Scientist: The target is the putative selenoprotein YdfZ from Escherichia coli: MTTYDRNRNAITTGSRVMVSGTGHTGKILSIDTEGLTAEQIRRGKTVVVEGCEEKLAPLDLIRLGMN

The starting antibody Fv, with its heavy chain (HC) and light chain (LC) each numbered sequentially, is: VH: EVQLVQSGAEVKKPGSSVKVSCKASGYTFADAFLSWVRQAPGQGLEWMGEIFPLDGDTYYAQKFQGRVTITADESTSTAYMELSSLRSEDTAVYYCARFDVERHSFVYWGQGTLVTVSS VL: NFMLTQPHSVSESPGKTVTISCTRSSGSIRIFSVQWYQQRPGSAPTTVIYRGSNRLSGVPDRFSGSIDSSSNSASLTISGLKTEDEADYYCQSDGDEVSAVVFGGGTKLTVL

A model of the two together, with the target as the first chain:
């Protein structure tokens, strides 16, 4: 399932990301997609990030290693 | 080939609204972010906002929040930008531009639509 | 919030090399990729460089882009200048909650 980070980079399980507000970095472990629209996935707390207890929204993530 | 064809030039009075169209072809319209970018005469480029046409999700620059509305009609592969409460400072060329995720850039641009706001 | 700062204008003779800078005032330019656009009078912008250093297909290899993390800046370098290179050049990067996309102020390149 394809969703997009804050900067319109495609993200999926295994992508390395930075959390926009905290600067924490980690890999995406899972993304909730079942029964959700693209908007609901990107804006909802749907992403499990390594080292984070709470799920995060794709819109609050920045994919690393793109440059 | 990807094409973005915009509606023609408009002359508007202050306080009115303008709605510019952008008809897309040559790609899957629903699956690509489309942005509106304006340029006042002799000035630089200014991003106004975007839409993801698959579900109509929008995100606007704060400067235009409350005045701009971006919509998309999948059946005609056409995006629209409406700017309300026009002022003379809104005189500009308005571009639609398709975001290319793999190139992380606006690779394809419409030809631009001049909107002139004058009394 | 942050700015992308470019020189207002640069000029150089045909055959020479010019470099246009783009400095991001906050947030790492390495993380928030930089694109470069060329705009000729009366025309829409066209992509030249994406993700710092990648040329769009069809762009001559005399155009190159680079990133300097220590100065938090990007550069567009044009070697072997031709008169058709005379145009406005804009850098663009990822933005913030104020504007998700930010363009630099633009640089007018004159080839004399």
């Amino acid at each position: 399932m394809t969703t997009y980070d804050r900067n319109r980079n495609a993200i999926t399980t295994g992508s390395r990301v930075m959390v926009s507000g905290t600067g924490h970095t980690g890999k995406i472990l899972s993304i909730d997609t079942e029964g959700l629209t693209a908007e609901q996935i990107r804006r909802g707390k749907t992403v499990v990030v390594e080292g984070c207890e709470e799920k995060l929204a794709p819109l609050d993530l920045i994919r690393l290693g793109m440059n | 080939e990807v094409q973005l064809v915009q509606s023609g030039a408009e002359v508007k009075k202050p306080g009115s609204s303008v709605k510019v169209s952008c008809k897309a072809s040559g790609y899957t319209f629903a699956d690509a972010f489309l942005s509106w970018v304006r340029q006042a005469p002799g000035q630089g480029l200014e991003w106004m906002g975007e839409i993801f046409p698959l579900d109509g999700d929008t995100y606007y620059a704060q400067k235009f929040q409350g005045r701009v509305t971006i919509t998309a009609d999948e059946s005609t592969s056409t995006a629209y930008m409406e700017l309300s409460s026009l002022r003379s400072e809104d005189t500009a060329v308005y571009y639609c531009a398709r975001f290319d995720v793999e190139r992380h850039s606006f690779v394809y641009w419409g030809q631009g639509t001049l909107v002139t706001v004058s009394s | 919030n942050f700015m992308l700062t470019q020189p207002h204008s640069v000029s150089e003779s045909p055959g020479k090399t010019v470099t246009i800078s783009c400095t991001r005032s906050s947030g790492s330019i390495r993380i928030f990729s930089v694109q470069w656009y060329q705009q000729r009078p009366g025309s829409a912008p066209t992509t030249v460089i994406y993700r710092g250093s990648n040329r769009l297909s069809g762009v001559p290899d005399r155009f190159s882009g680079s990133i300097d993390s220590s100065s938090n800046s990007a550069s567009l370098t044009i070697s072997g200048l031709k008169t058709e290179d005379e145009a406005d050049y804009y850098c663009q990067s990822d933005g913030d909650e104020v504007s998700a996309v930010v363009f630099g102020g633009g640089t007018k390149l004159t080839v004399l």

Colleague: Every structure and binding outcome we discuss is a computed prediction, not a measurement.

Scientist: Is the design with LC Arg30 to Gly and LC Ser33 to Asn a stronger binder than the start, or a weaker one?

Colleague: Neither; it is predicted to bind equivalently, so the start remains the running best. LC position 30 hydrogen-bonds to target Asn67 through its backbone, which glycine can also do. LC Ser33 only grazes target Asn67, and asparagine adds just faint contact with target Asn9 and Met66.

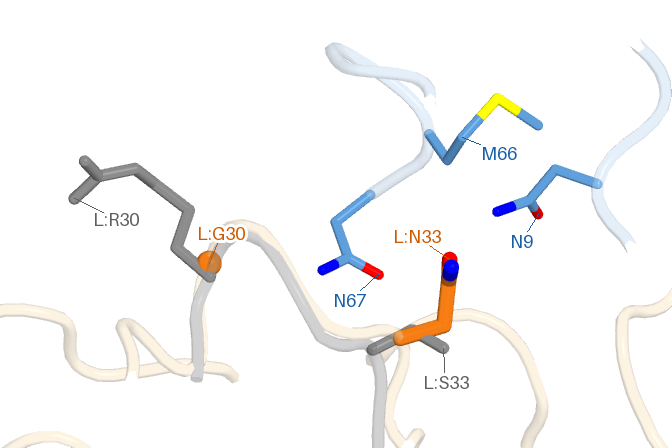
LC Arg30 to Gly and LC Ser33 to Asn beside target Asn9, Met66 and Asn67, with old side chains gray, new ones orange and target residues blue. Throughout, dashed lines are the polar contacts of just the one model drawn; the text goes by what most predictions agree on, which may be fewer bonds.

Scientist: Is LC Ser33 to Gly expected to increase affinity?

Colleague: Yes, an increase is expected, and this becomes the running best. Glycine, like serine, hardly meets target Asn67. However, LC Arg30 now rests against that residue and hydrogen-bonds to its backbone, while LC Glu97 packs against target Arg6. Glycine's flexibility may help its loop settle against the target's C-terminal tail.

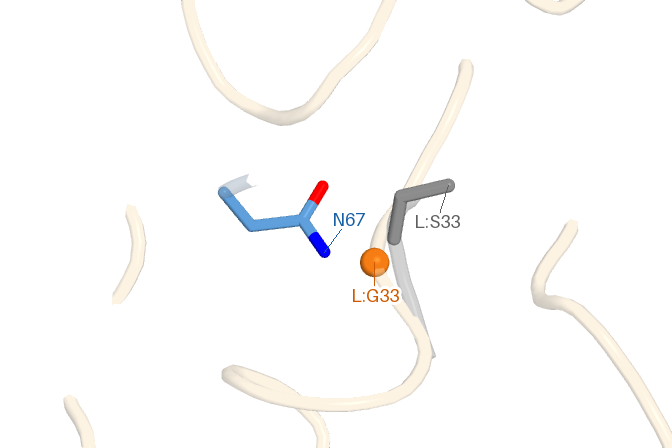
LC Ser33 to Gly beside target Asn67.

Scientist: Would LC Val98 to Ile leave the antibody binding any differently?

Colleague: No, essentially no differently in the prediction, so valine stays. Neither side chain makes steady contact with the target here. The new LC Arg30 hydrogen bond and LC Glu97 packing disappear without evident cost, so they are doubtful explanations for the previous gain.

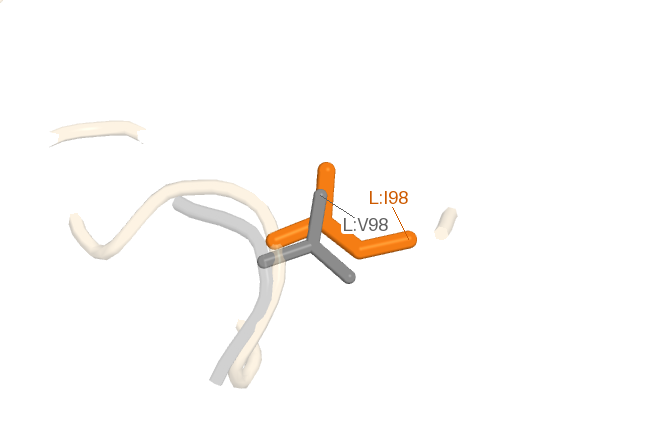
LC Val98 to Ile, with no target residue near enough to draw.

Scientist: Would a design with HC Glu50 to Ala and LC Gly95 to Met outcompete the running best?

Colleague: No, it is predicted to lose by a wide margin. HC Glu50 forms salt bridges with target Arg8 and Arg42, and LC Gly95 skims target Arg6 and Asn7. After the substitutions, no reliable binding arrangement emerges. Removing a charge partner for the arginines could be responsible, as could crowding by methionine, but this pair cannot separate the two.

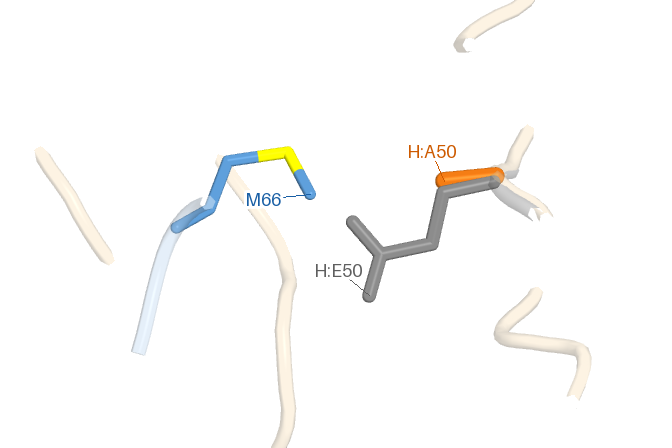
HC Glu50 to Ala, with the old binder overlaid on the new pose and target Met66 drawn.

Scientist: How does HC Asp55 to Asn compare with the running best in affinity?

Colleague: Its predicted affinity falls short. The aspartate lies against target Glu39 and hydrogen-bonds to its backbone despite their like charges. Asparagine removes the repulsion and keeps the packing, but loses that bond, and neighboring contacts with target Arg42 and Arg43 rearrange. The bond may be worth more than the repulsion costs.

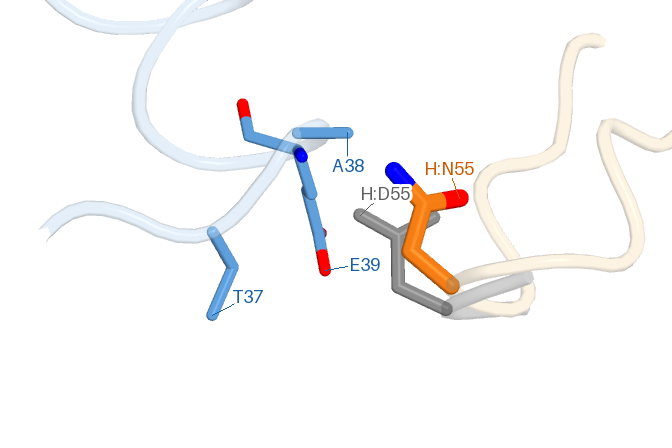
HC Asp55 to Asn beside target Thr37, Ala38 and Glu39.

Scientist: Which better describes HC Phe99 to Leu with LC Val98 to Ile: stronger or weaker?

Colleague: Neither; modelled binding is equivalent, and the pair is not kept. Leucine packs against target Arg8 as phenylalanine does, suggesting that an aromatic ring is dispensable there. LC Ile98 now reaches target Arg6 and Leu59, while HC Asp57 loses packing against target Glu39 and Arg43. Gains and losses may cancel.

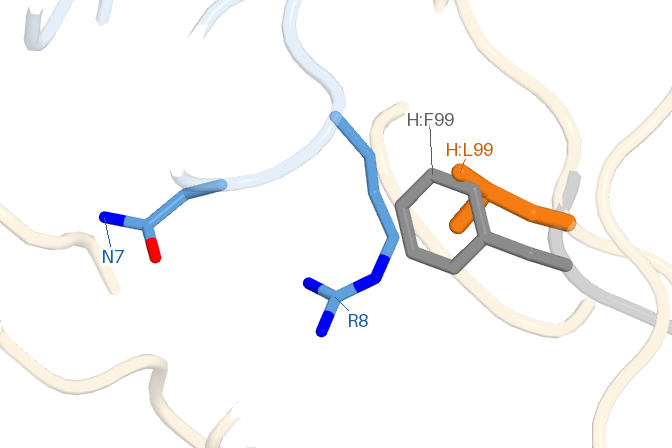
HC Phe99 to Leu beside target Asn7 and Arg8.

Scientist: Are HC Phe52 to Leu and LC Gly33 to Ser together expected to raise affinity?

Colleague: No; a decrease is expected. HC Phe52 lies against target Tyr4 and Ala38, whereas leucine finds no lasting contact, and HC Val101 also loses its hold on that tyrosine. The larger ring probably fills this spot better. LC Ser33 still only brushes target Asn67, but it undoes an earlier gain and may share the blame.

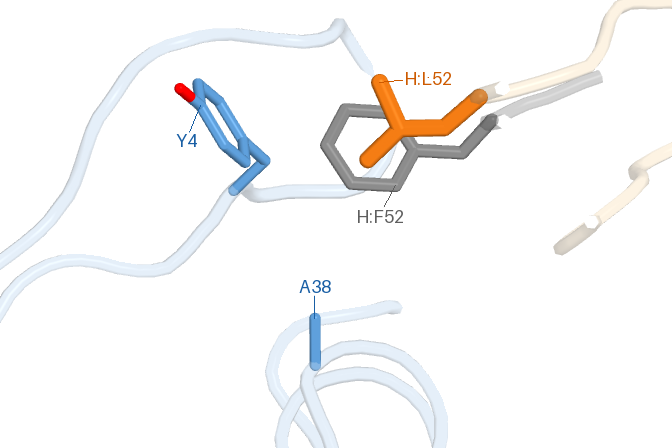
HC Phe52 to Leu beside target Tyr4 and Ala38.

Scientist: Would LC Gly33 to Ser with LC Leu56 to Pro bind any differently?

Colleague: Yes, more weakly, by prediction. Neither residue at LC position 56 engages the target steadily, and LC position 33 stays at the fringe of target Asn67. Elsewhere, the salt bridge from HC Glu50 to target Arg42 is among the losses. Restoring serine or constraining the backbone with proline could matter; the local contacts do not settle it.

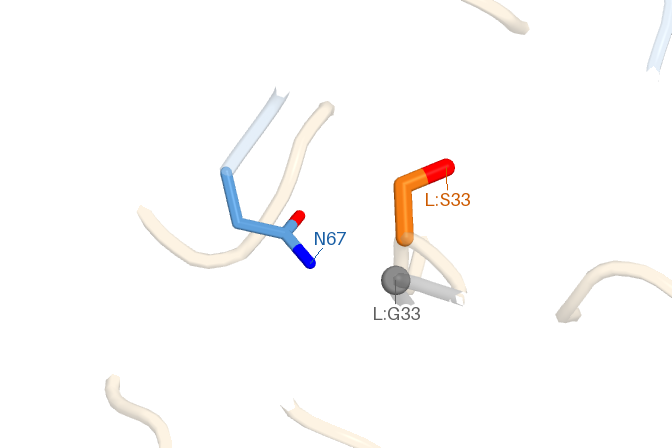
LC Gly33 to Ser beside target Asn67.

Scientist: Would the LC Asp94 to Tyr design outcompete the running best?

Colleague: No, the prediction is that it would lose. Both residues pack against target Asn7, but only aspartate forms a salt bridge with target Arg8. New contacts between HC Tyr59 and target Arg43 apparently do not compensate, which suggests that negative charge matters more than bulk here.

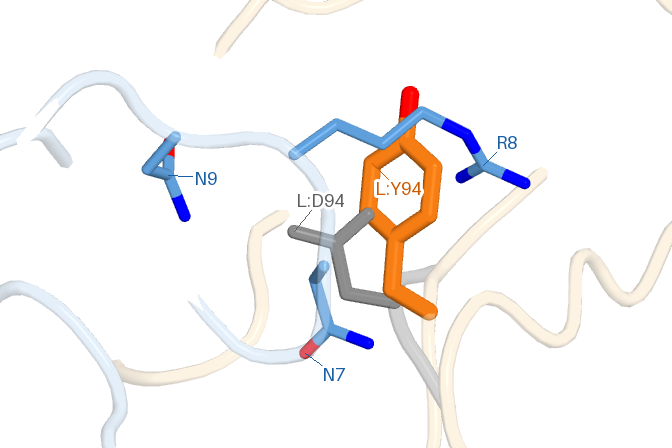
LC Asp94 to Tyr beside target Asn7, Arg8 and Asn9.

Scientist: I would like to know how LC Arg30 to Ser compares in affinity.

Colleague: It is computed to fall short of the running best. Serine preserves the bond from its own backbone to target Asn67, but loses arginine's packing and additional hydrogen bond there. A long side chain may help in this version of the loop, although glycine is tolerated in the earlier design with LC Asn33.

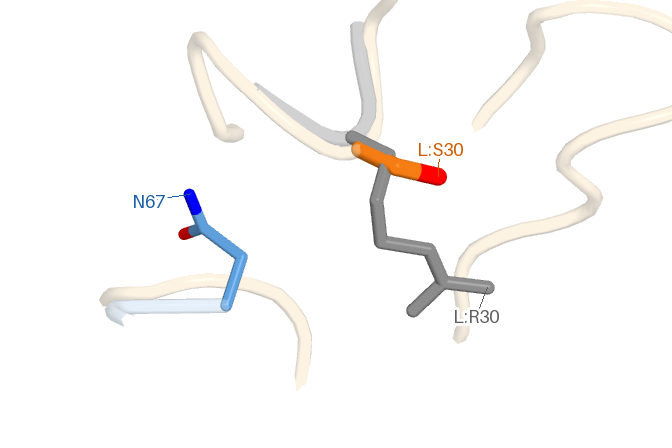
LC Arg30 to Ser beside target Asn67.

Scientist: Does LC Ile31 to Trp make a stronger binder or a weaker one?

Colleague: A far weaker one is predicted. Isoleucine sits on a hydrophobic patch formed by target Met18 and Leu64, with its backbone bonded to target Asn67. Tryptophan still covers the patch, but that bond is lost and HC contacts with target Arg42 and Arg43 shift. Its bulk may disturb how the whole antibody sits.

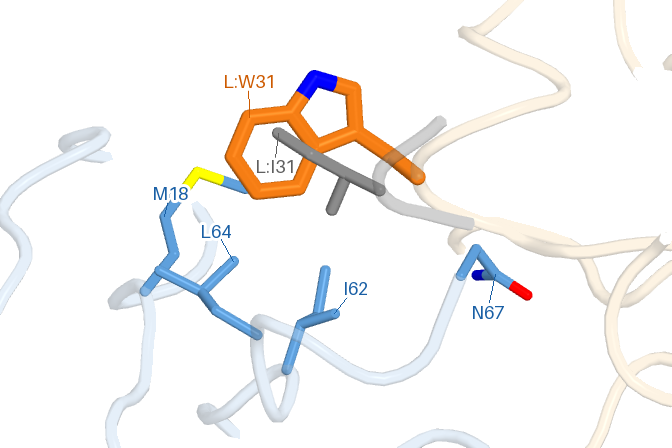
LC Ile31 to Trp beside target Met18, Ile62, Leu64 and Asn67.

Scientist: Should we expect higher affinity from LC Gly33 to Ser with LC Ala100 to Glu?

Colleague: Yes, an increase is expected, and both enter the running best. LC Ser33 lightly touches target Met66 and Asn67, while the backbones of LC Ile29 and Phe32 gain hydrogen bonds to the latter. LC Ala100 grazes target Asn7 and Arg8; glutamate grazes only the arginine, without a salt bridge. Since serine alone fares worse than glycine, glutamate plausibly helps by complementing the nearby positive charge, but no design isolates it.

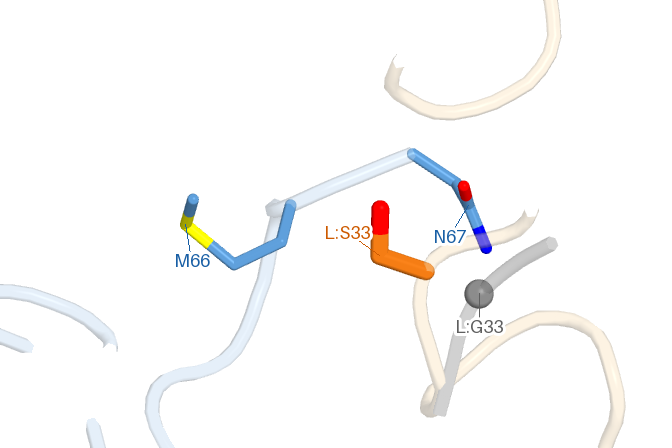
LC Gly33 to Ser beside target Met66 and Asn67.

Scientist: Would LC Gly52 to Asn with LC Glu100 to Asp change binding?

Colleague: No, essentially no change is predicted, and neither is kept. Asparagine replaces glycine's backbone bond to target Asn67 with a side-chain bond, while the shorter aspartate loses the faint contact with target Arg8. Several other LC backbone bonds to target Asn67 vanish, perhaps offset by new HC packing against target Arg8, Ala38 and Arg42.

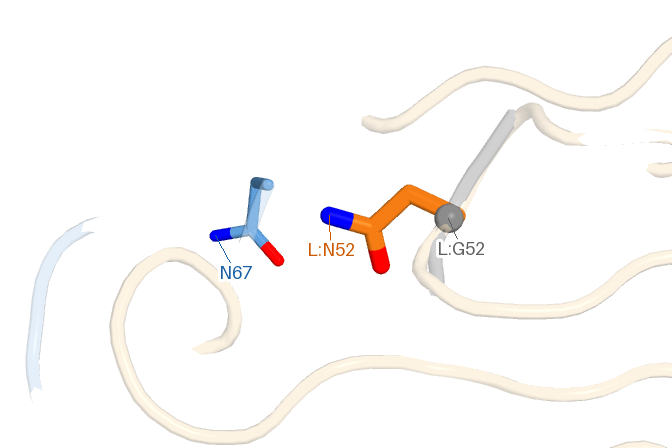
LC Gly52 to Asn beside target Asn67.

Scientist: Would HC Tyr59 to Trp with LC Phe32 to Asn outcompete the running best?

Colleague: No, it is expected to lose. HC Tyr59 hydrogen-bonds to target Arg43, which tryptophan, lacking the hydroxyl, scarcely touches. LC Asn32 keeps the backbone bond to target Asn67, but trades phenylalanine's hydrophobic contact with target Ile62 for a hydrogen bond to target Asn7. LC Val98 also lets go of target Arg6 and Leu59. Either substitution could be responsible.

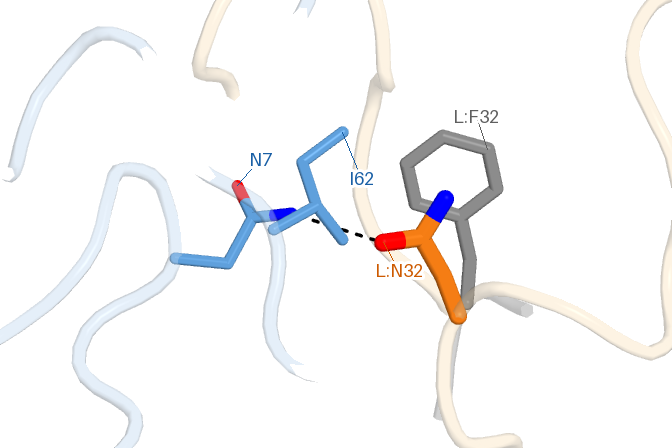
LC Phe32 to Asn beside target Asn7 and Ile62.

Scientist: How does the affinity of HC Phe33 to Ile compare?

Colleague: It falls slightly short of the running best in the prediction. Phenylalanine spans target Tyr4, Arg8 and Arg42, whereas isoleucine reaches only Arg8, and HC Phe52 loses contact with the tyrosine too. A flat aromatic face probably suits this cluster of tyrosine and arginines better than a branched chain.

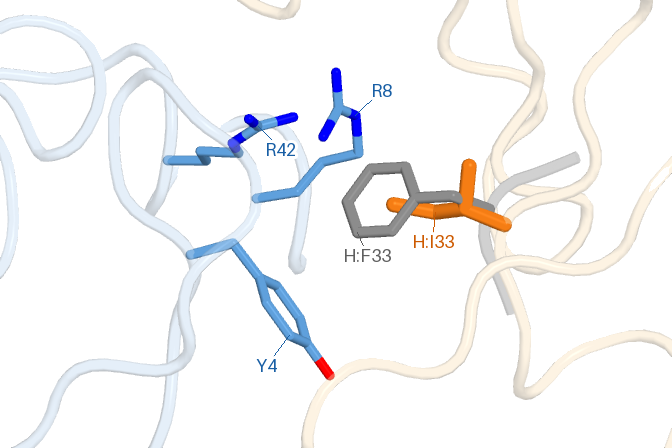
HC Phe33 to Ile beside target Tyr4, Arg8 and Arg42.

Scientist: On the present running best, does LC Val98 to Ile give a stronger binder or a weaker one?

Colleague: A slightly stronger one, as modelled, and it is kept. Valine now packs against target Arg6 and Leu59, and isoleucine does likewise. LC Ser33 gains a hydrogen bond to the backbone of target Met66, while LC Ser99 loses one to target Arg42. The extra carbon may improve an established fit, though the earlier designs carrying it show no net benefit.

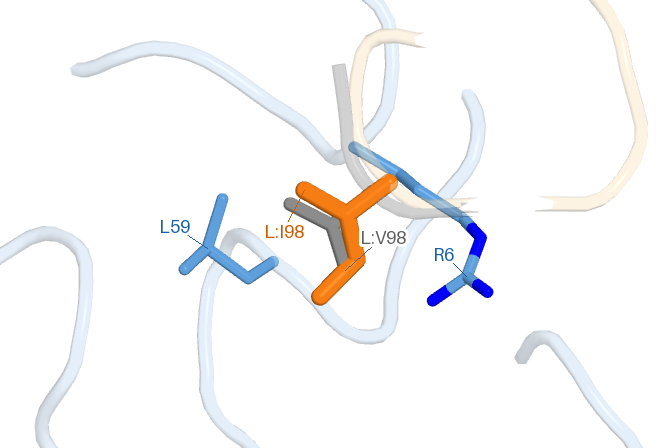
LC Val98 to Ile beside target Arg6 and Leu59.

Scientist: Which design is best overall?

Colleague: That last one, which has a confidently modelled interface and is predicted to bind far better than the start. It carries LC Val98 to Ile and LC Ala100 to Glu, with LC position 33 back at serine: VH: EVQLVQSGAEVKKPGSSVKVSCKASGYTFADAFLSWVRQAPGQGLEWMGEIFPLDGDTYYAQKFQGRVTITADESTSTAYMELSSLRSEDTAVYYCARFDVERHSFVYWGQGTLVTVSS VL: NFMLTQPHSVSESPGKTVTISCTRSSGSIRIFSVQWYQQRPGSAPTTVIYRGSNRLSGVPDRFSGSIDSSSNSASLTISGLKTEDEADYYCQSDGDEISEVVFGGGTKLTVL

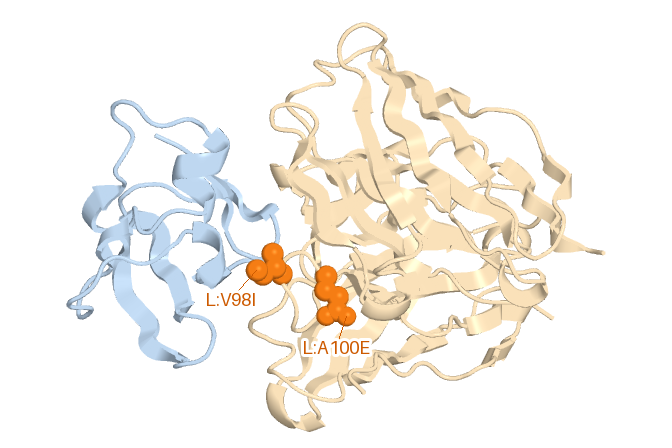
The final complex, with the target pale blue, the binder pale orange and side chains that differ from the start as orange spheres.

Scientist: What does this target want from a binder?

Colleague: The predictions favor acidic side chains facing its arginines: HC Glu50 and LC Asp94 at target Arg8, with LC Glu100 nearby, and HC Asp57 at target Arg43, assisted by a hydrogen bond from HC Tyr59. They favor aromatic rings at HC positions 33 and probably 52, near target Tyr4, while leucine appears adequate at HC position 99.

For the hydrophobic patches, they favor LC Ile31 on target Met18 and Leu64, LC Phe32 on target Ile62 and, slightly, LC Ile98 on target Leu59 and neighboring Arg6. Target Asn67 is held largely by LC backbone bonds, so loop shape probably matters there, and the preferred small residue at LC position 33 may depend on the rest of the design.

The predictions argue most against tryptophan at LC position 31 and against combining HC Glu50 to Ala with LC Gly95 to Met. They also discourage giving up LC Asp94 or HC Asp55, even though the latter sits beside a like charge.